# Shaping a helical minibinder against a nuclear transport factor 2 family protein

The surface that this binder covers is made mostly of loops, with a few strand residues alongside. Several arginines project from it, among small polar side chains, prolines and a valine. It belongs to a nuclear transport factor 2 family protein from Streptomyces.

Target sequence: MAETDAAVREAIECELRLLAPEVRRSPELLGSLLHPQFTEFGYSGRRWNRESIVAELTERPVPVRPVTTTGMQGVRLADDLVHLTFDTDHNGRLAHRSSLWRRTGDGWLLWFHQATPFRRPQE

The binder has 89 residues and meets the target with its second and third helices.

Starting design: GKSLEEKAEEIKAQLEAMVEKYGKETKNFSKAEKEKALDKYLDKLFAQVLKSVEKLAEEMNLSKEQMEKLYEKFDELVEKGLMKKLFGN

Predicted complex (target, then binder):
């Protein structure tokens, strides 16, 4: 019954595009989703900027299986700012993730991303 | 004791043996059955990669970057190996 904010829906769509193989293979497409001042604290704890993350991700082989995303939630913090939180599963490696998307012109650019590794609780 | 390289080769050999076993289990599967088996066997193989790299990292006090490189190496190994056994020439 509750409506989802259009800005939140758009930011979620952009986040999921970052995981698409077609985007991951293209420095141009991947870079087009990142703000010039983009910063990431990655899964390994490494700090990335726009140029270094584009170089790193587009040089890696595209995995056979896509990264699984779950628990996507978004909050519009301002007219031009959406905060997303979600979990990823990459071949059993789990992370809580946080993204800040900023509206720029007619679209959204990723301003900040952080991954925090965690272990699946034993059932 | 054993070097990092020697321990990594032991992990590689274990993963290759698992891939070989799965290839034998599926040799008479149809294409559709092999496609379904791929996801299930990759789950098992990736679980073993995770366990093996975490154990090695603890034993050798590996950095997060060293672990990430091992994950990349072993992920590629199991993916290519299993794809070859199920669908390769």
């Amino acid at each position: 019954m509750a409506e989802t904010d259009a800005a939140v829906r758009e930011a979620i769509e952009c986040e999921l595009r970052l995981l698409a193989p077609e985007v991951r293979r293209s420095p141009e497409l991947l870079g087009s989703l990142l703000h010039p001042q983009f910063t990431e604290f990655g899964y390994s704890g490494r700090r990335w900027n726009r140029e270094s993350i584009v170089a790193e991700l587009t040089e890696r082989p595209v995995p056979v299986r896509p990264v699984t995303t779950t628990g996507m939630q978004g909050v519009r913090l301002a007219d031009d700012l959406v905060h997303l939180t979600f979990d990823t599963d990459h071949n059993g490696r789990l992370a809580h993730r946080s993204s800040l998307w900023r509206r720029t012109g007619d679209g959204w650019l990723l301003w900040f991303h952080q991954a925090t590794p965690f272990r699946r609780p034993q059932e | 004791g054993k070097s990092l390289e020697e321990k990594a080769e032991e992990i590689k050999a274990q993963l290759e043996a698992m891939v070989e076993k799965y290839g034998k289990e599926t040799k008479n599967f149809s294409k559709a059955e092999k496609e379904k088996a791929l996801d299930k066997y990759l789950d098992k193989l990736f679980a073993q990669v995770l366990k093996s790299v975490e154990k090695l990292a603890e034993e050798m006090n590996l950095s997060k970057e060293q672990m990430e490189k091992l994950y990349e190496k072993f992920d590629e190994l199991v993916e290519k190996g299993l794809m070859k056994k199920l669908f390769g020439n």

Each candidate is made from the working design, meaning the best sequence up to that point. All structures and outcomes here are predictions from models, and none has been tested by experiment.

## The side chains facing target R65, N91 and R93

The first candidate combines F46M, E54F and E72D, and in our computational screen it is predicted to weaken binding greatly. In the starting design, F46 on helix 2 rests against target R65 and N91, while E54 only grazes target R119. On helix 3, E72 forms a salt bridge with target R60 but also lies near the like-charged target E56.

The changes remove one aromatic ring, add another in place of a charge and shorten an acid. The candidate has no reliable bound structure, so the loss cannot be traced to any one of them. The starting design stays.

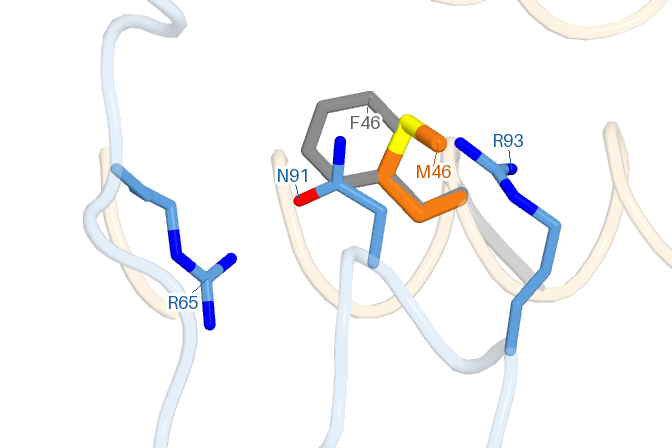
F46M is laid onto the earlier design's pose, with the old side chain gray, the new one orange and target R65, N91 and R93 blue. Throughout, dashed lines are the polar contacts of just the one model drawn; only those that persist from model to model count as bonds in the text.

D75I, on its own, pushes predicted binding far downward. D75, on helix 3, makes a hydrogen bond to target N91 and a salt bridge with target R93. Isoleucine can do neither, and the variant cannot be placed on the target with confidence. The carboxylate probably anchors this part of the helix, and it is retained.

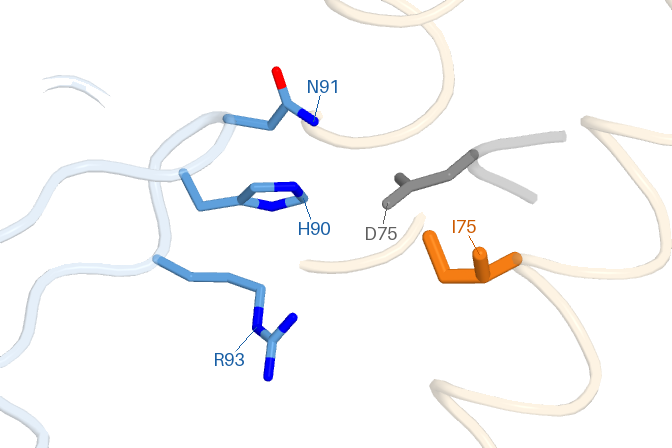
D75I is shown beside target H90, N91 and R93.

With the working design as the baseline, D39F raises predicted affinity for the target. The aspartate on helix 2 scarcely reaches target R65, whereas phenylalanine lies against target V64, R65 and P66. Valine, proline and the hydrocarbon stem of arginine offer a nonpolar surface, which plausibly suits a ring better than a poorly placed charge. Although binder L42 loses its contact with target R65, D39F joins the working design.

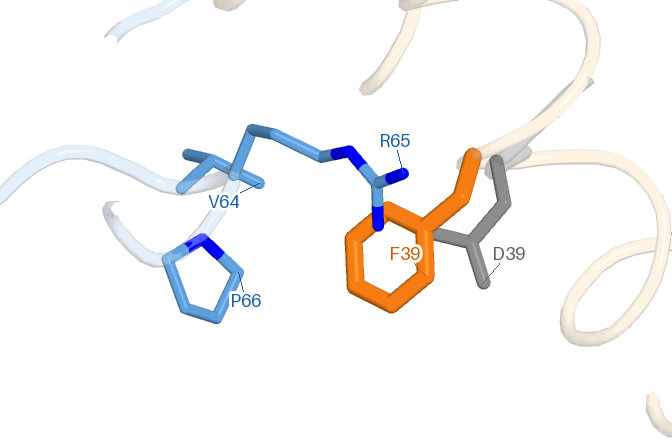
D39F is shown with target V64, R65 and P66.

For the variant with L38A, E54D and E68Q, the modelled interface binds far worse. In the working design, L38 on helix 2 brushes target V64, and E68 on helix 3 brushes target Y43 and S44. E54 now forms a salt bridge with target R119. No dependable complex emerges for the variant, and these mostly light contacts do not explain so large a loss. None of the changes is kept.

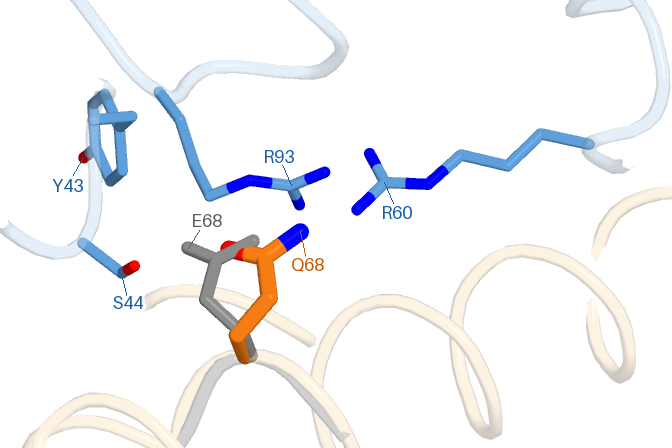
E68Q is laid onto the earlier design's pose near target Y43, S44, R60 and R93.

When F39L, L50V and E68R are introduced into the working design, predicted binding is greatly weakened. Leucine replaces the ring that covers target V64, R65 and P66. Valine shortens a helix 2 side chain that only just reaches target G92 and R93, and arginine reverses a charge near target Y43 and S44. Poorer packing or repulsion from the target's arginines could be responsible, but there is no trustworthy structure to distinguish them. The candidate is set aside.

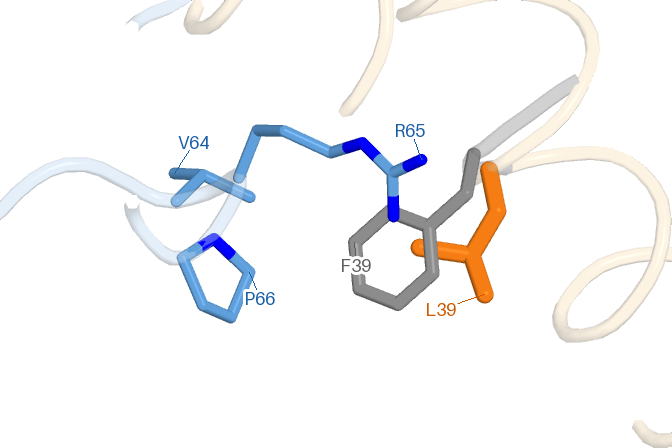
F39L is laid onto the earlier design's pose beside target V64, R65 and P66.

## From target S44 to R60 and R93

The K64G variant is predicted to bind the target better. K64, on helix 3, lies against target S44, which glycine hardly touches. Neighbouring binder E65 gains packing against its salt-bridge partner, target R46, while binder F39 loses contact with target P66. Removing a long, positive side chain near the target's arginine may let this part of the helix settle more favorably, although glycine usually costs some helix stability. K64G is carried forward with D39F.

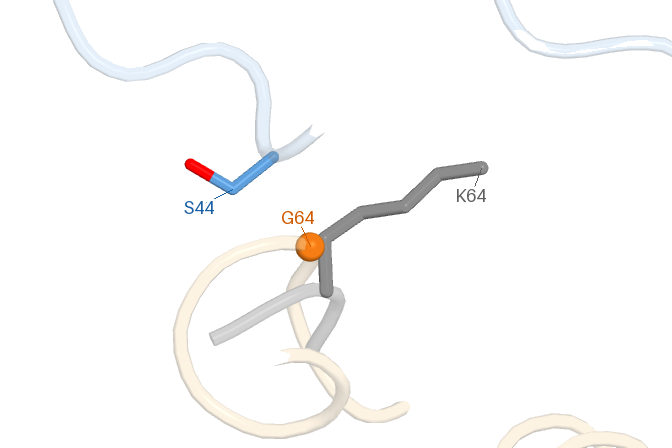
K64G is shown next to target S44.

D75L pushes computed binding steeply downward. Leucine touches target N91 but gives up both the hydrogen bond to it and the salt bridge with target R93. Elsewhere, binder E68 pairs with target R93, binder L50 meets target G92, and binder D43 loses packing against target R65. The new contacts evidently do not compensate. Since isoleucine and leucine each fare badly as single changes, this site appears to need the polar interactions of D75, which stays.

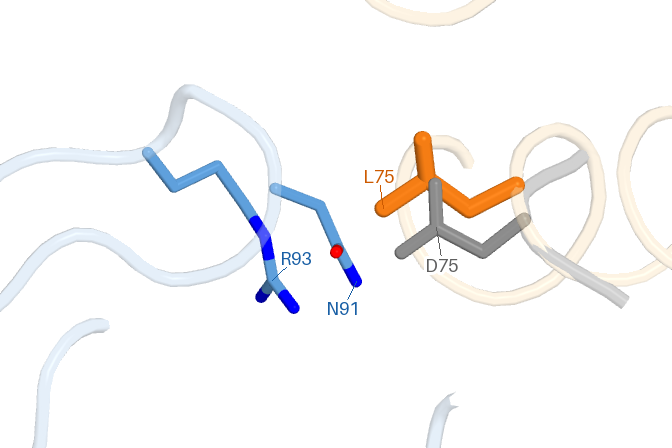
D75L is shown with target N91 and R93.

Relative to the working design, F46H keeps predicted affinity near baseline. Phenylalanine at this stage rests on target N91, and histidine preserves that contact while adding a hydrogen bond. However, binder D43 loses packing against target R65, and binder E79 loses its hydrogen bond to the backbone of target V64. The gain and the losses may cancel, a reminder to judge a new hydrogen bond together with the rest of the interface. F46 remains.

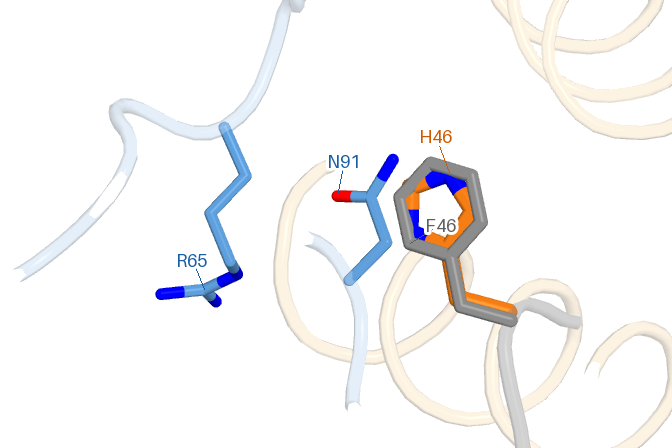
F46H is shown beside target R65 and N91.

For the variant with V49I, L50N and E72V, the interface is predicted to bind better. On helix 2, V49 has no steady target contact, and isoleucine just reaches target R93. L50 by now rests against that arginine. Asparagine keeps this contact and adds hydrogen bonds to target R93 and the backbone of target N91.

On helix 3, valine at 72 still lies against target R60, giving up the salt bridge but removing a negative charge near target E56. Binder F39 also regains target P66, and binder E76 meets target P61. The new hydrogen bonds and reduced repulsion are both plausible causes, but their shares cannot be separated. All three changes enter the working design.

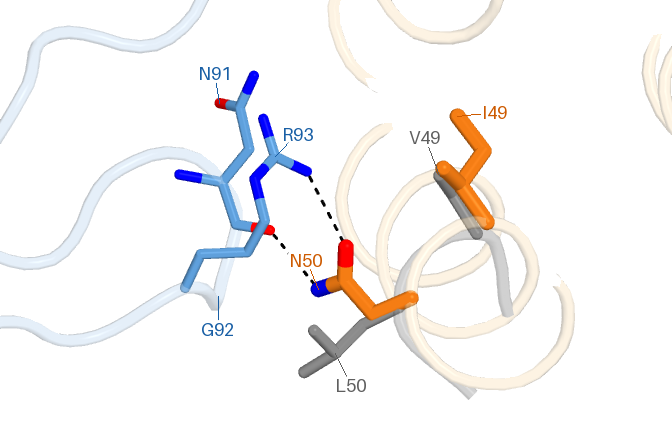
L50N and V49I are shown with target N91, G92 and R93.

When E68Q alone is introduced, predicted binding is left essentially unchanged. In this working design, E68 lies against target S44 and forms a salt bridge with target R60. Glutamine, similar in size but neutral, keeps only the serine contact. The salt bridge therefore seems to contribute little overall. The working design keeps E68.

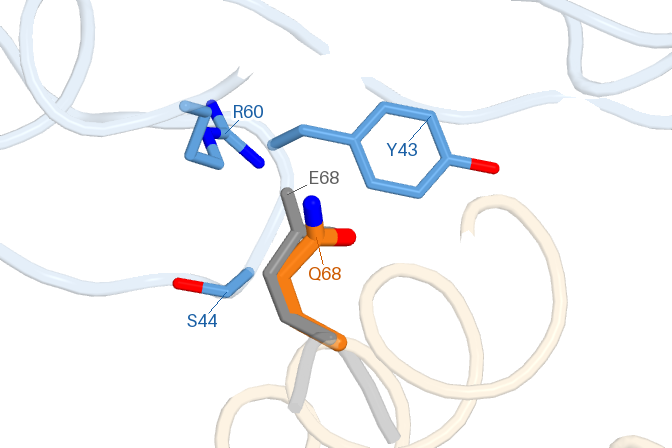
E68Q is shown near target Y43, S44 and R60.

## The target's V64 loop and the surrounding contacts

The E79M variant is predicted to bind the target far worse. E79, on helix 3, rests against target V64 and accepts a hydrogen bond from its backbone. Methionine has comparable length but is a poor acceptor, and the variant has no well-defined bound position. A bond to the backbone may help hold the helix in register with this loop, so nonpolar contact is probably a poor substitute. E79 is retained.

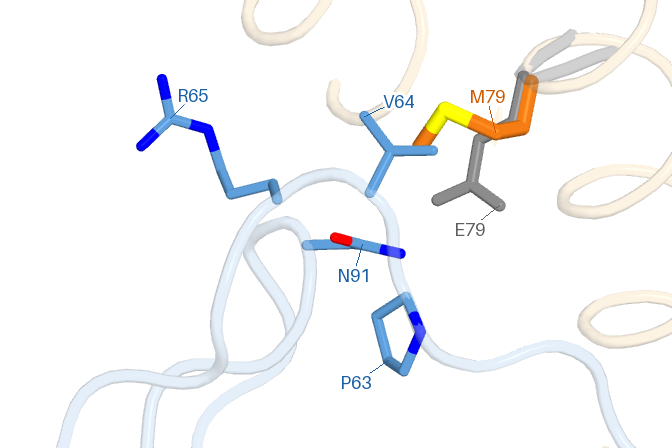
E79M is laid onto the earlier design's pose among target P63, V64, R65 and N91.

Together, V19L, F39N and V72D push expected binding downward. Position 19, on helix 1, has no steady target contact with either side chain. N39 merely grazes target R65, leaving the patch beneath the former ring largely uncovered. D72 loses the packing against target R60 and returns a negative charge to the vicinity of target E56.

Binder L42 gains contact with target R65 as binder D43 loses its packing there, and binder E68 gains a hydrogen bond to target S44. The changes at 39 and 72 are the likelier causes of the decline, though neither is isolated. The candidate is dropped.

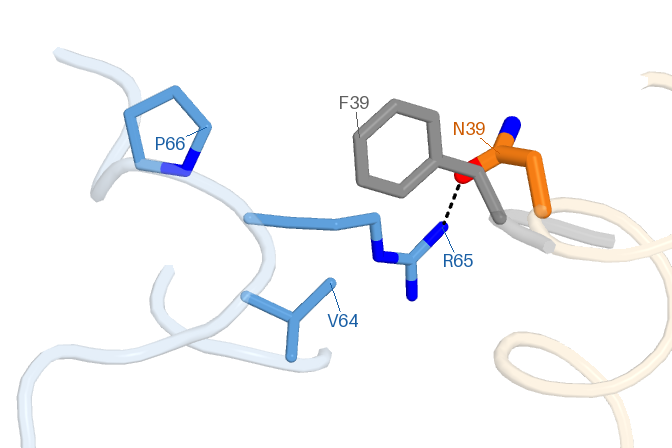
F39N is shown with target V64, R65 and P66.

Against the same baseline, the combination of L42Y, E54D and D75Y lowers predicted affinity greatly. On helix 2, tyrosine at 42 keeps leucine's contact with target V64, and the shorter acid at 54 still pairs with target R119. Y75 lies against target N91 and R93 and hydrogen-bonds to the arginine, but the salt bridge and the bond to the asparagine are gone.

Binder E68 picks up a salt bridge with target R93, while binder N50 loses its hydrogen bond there. Binder F39 and D43 lose packing against target P66 and R65, respectively. The single changes at 75 make D75Y the leading suspect, without clearing the other two. The working design stands.

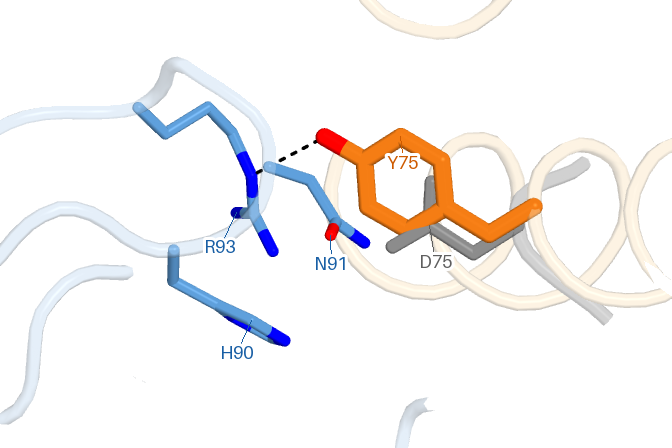
D75Y is shown beside target H90, N91 and R93.

For the F46Y variant, the modelled interface binds about the same. Tyrosine keeps the contact with target N91 and also reaches target R65. As with histidine, binder D43 loses packing against target R65 and binder E79 loses its backbone hydrogen bond. Position 46 thus seems to accept several rings, and F46 stays. Because that hydrogen bond can lapse at little net cost, its loss may not fully explain the result for E79M.

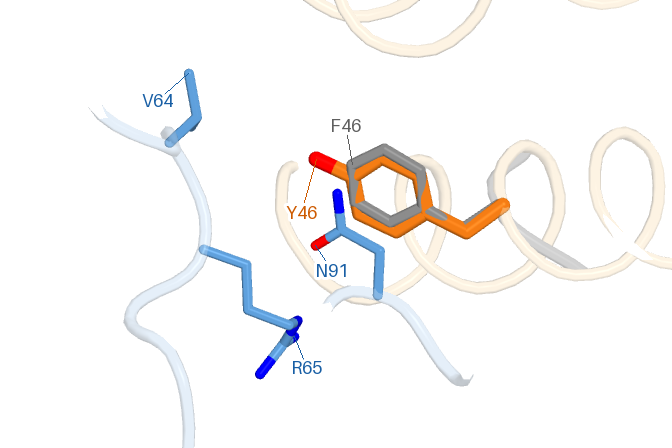
F46Y is shown with target V64, R65 and N91.

When N50E, E54D and E79W are introduced, computed binding is severely weakened. Glutamate lacks the amide donor of N50, whose hydrogen-bond partners are target R93 and the backbone of target N91. E54D shortens the acid paired with target R119, and tryptophan puts a bulky ring where E79 meets target V64. No convincing complex results. Replacing E79 is a plausible cause, given E79M, but the effects are not separable. None of the changes is adopted.

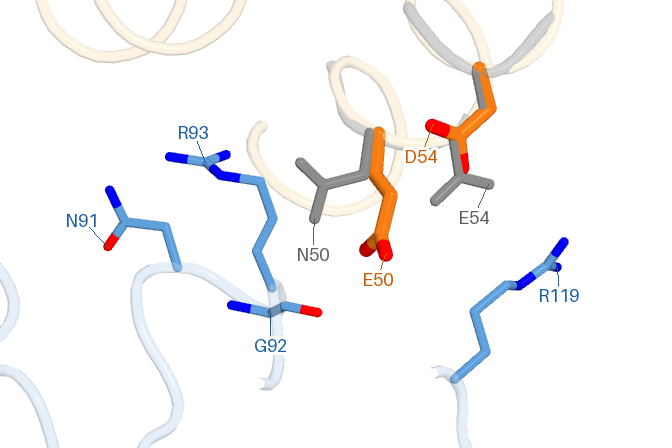
N50E and E54D are laid onto the earlier design's pose near target N91, G92, R93 and R119.

The E68W variant is predicted to bind the target about as well as the working design. Tryptophan keeps the contact with target S44 and exchanges the salt bridge to target R60 for packing against target E56. Together with E68Q, this suggests that position 68 can do without its charge and has room for bulk. With no clear gain, E68 stays.

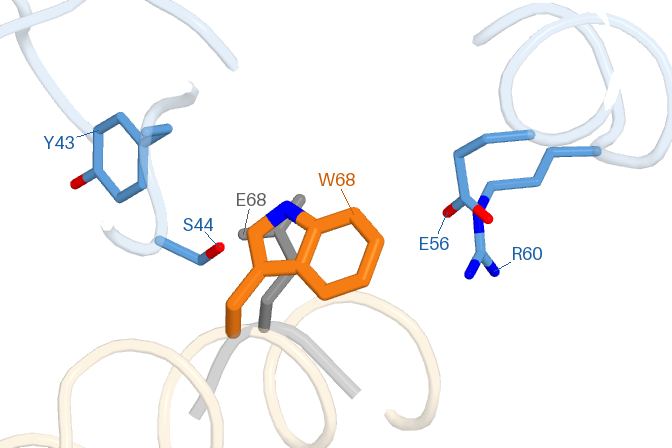
E68W is shown with target Y43, S44, E56 and R60.

## The interface as a whole

The best design overall carries D39F, V49I, L50N, K64G and E72V. It is predicted to bind far better than the starting design, and its interface is modelled with confidence.

Final design: GKSLEEKAEEIKAQLEAMVEKYGKETKNFSKAEKEKALFKYLDKLFAQINKSVEKLAEEMNLSGEQMEKLYVKFDELVEKGLMKKLFGN

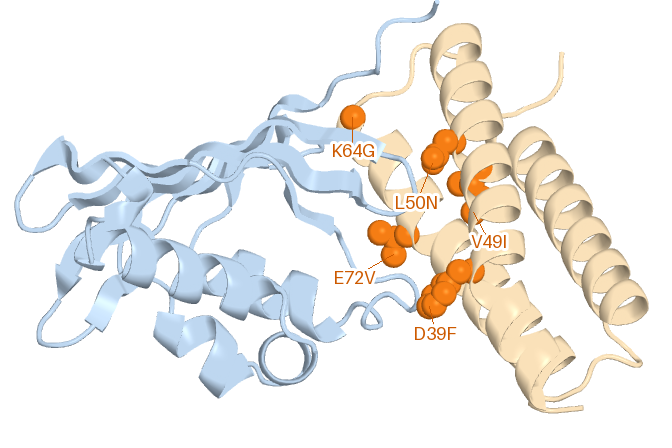
The whole final complex is shown with the target pale blue, the binder pale orange and the side chains that differ from the start as orange spheres.

The predictions favor two acidic anchors on binder helix 3: aspartate at 75 for target N91 and R93, and glutamate at 79 for target V64. On helix 2 they favor phenylalanine at 39, spread across target V64, R65 and P66. Glycine is preferred to lysine at 64. Isoleucine at 49, a hydrogen-bonding asparagine at 50 and a compact, nonpolar valine at 72 are favored as a set.

Binder D43, E54 and E65 pair with target R65, R119 and R46, respectively, though no single change tests their worth. Position 46 tolerates histidine or tyrosine, and position 68 tolerates glutamine or tryptophan. The predictions argue most clearly against hydrophobic replacements at 75 and 79. With less certainty, because those changes come in combinations, they also disfavor smaller side chains at 39 and aspartate at 72, close to target E56.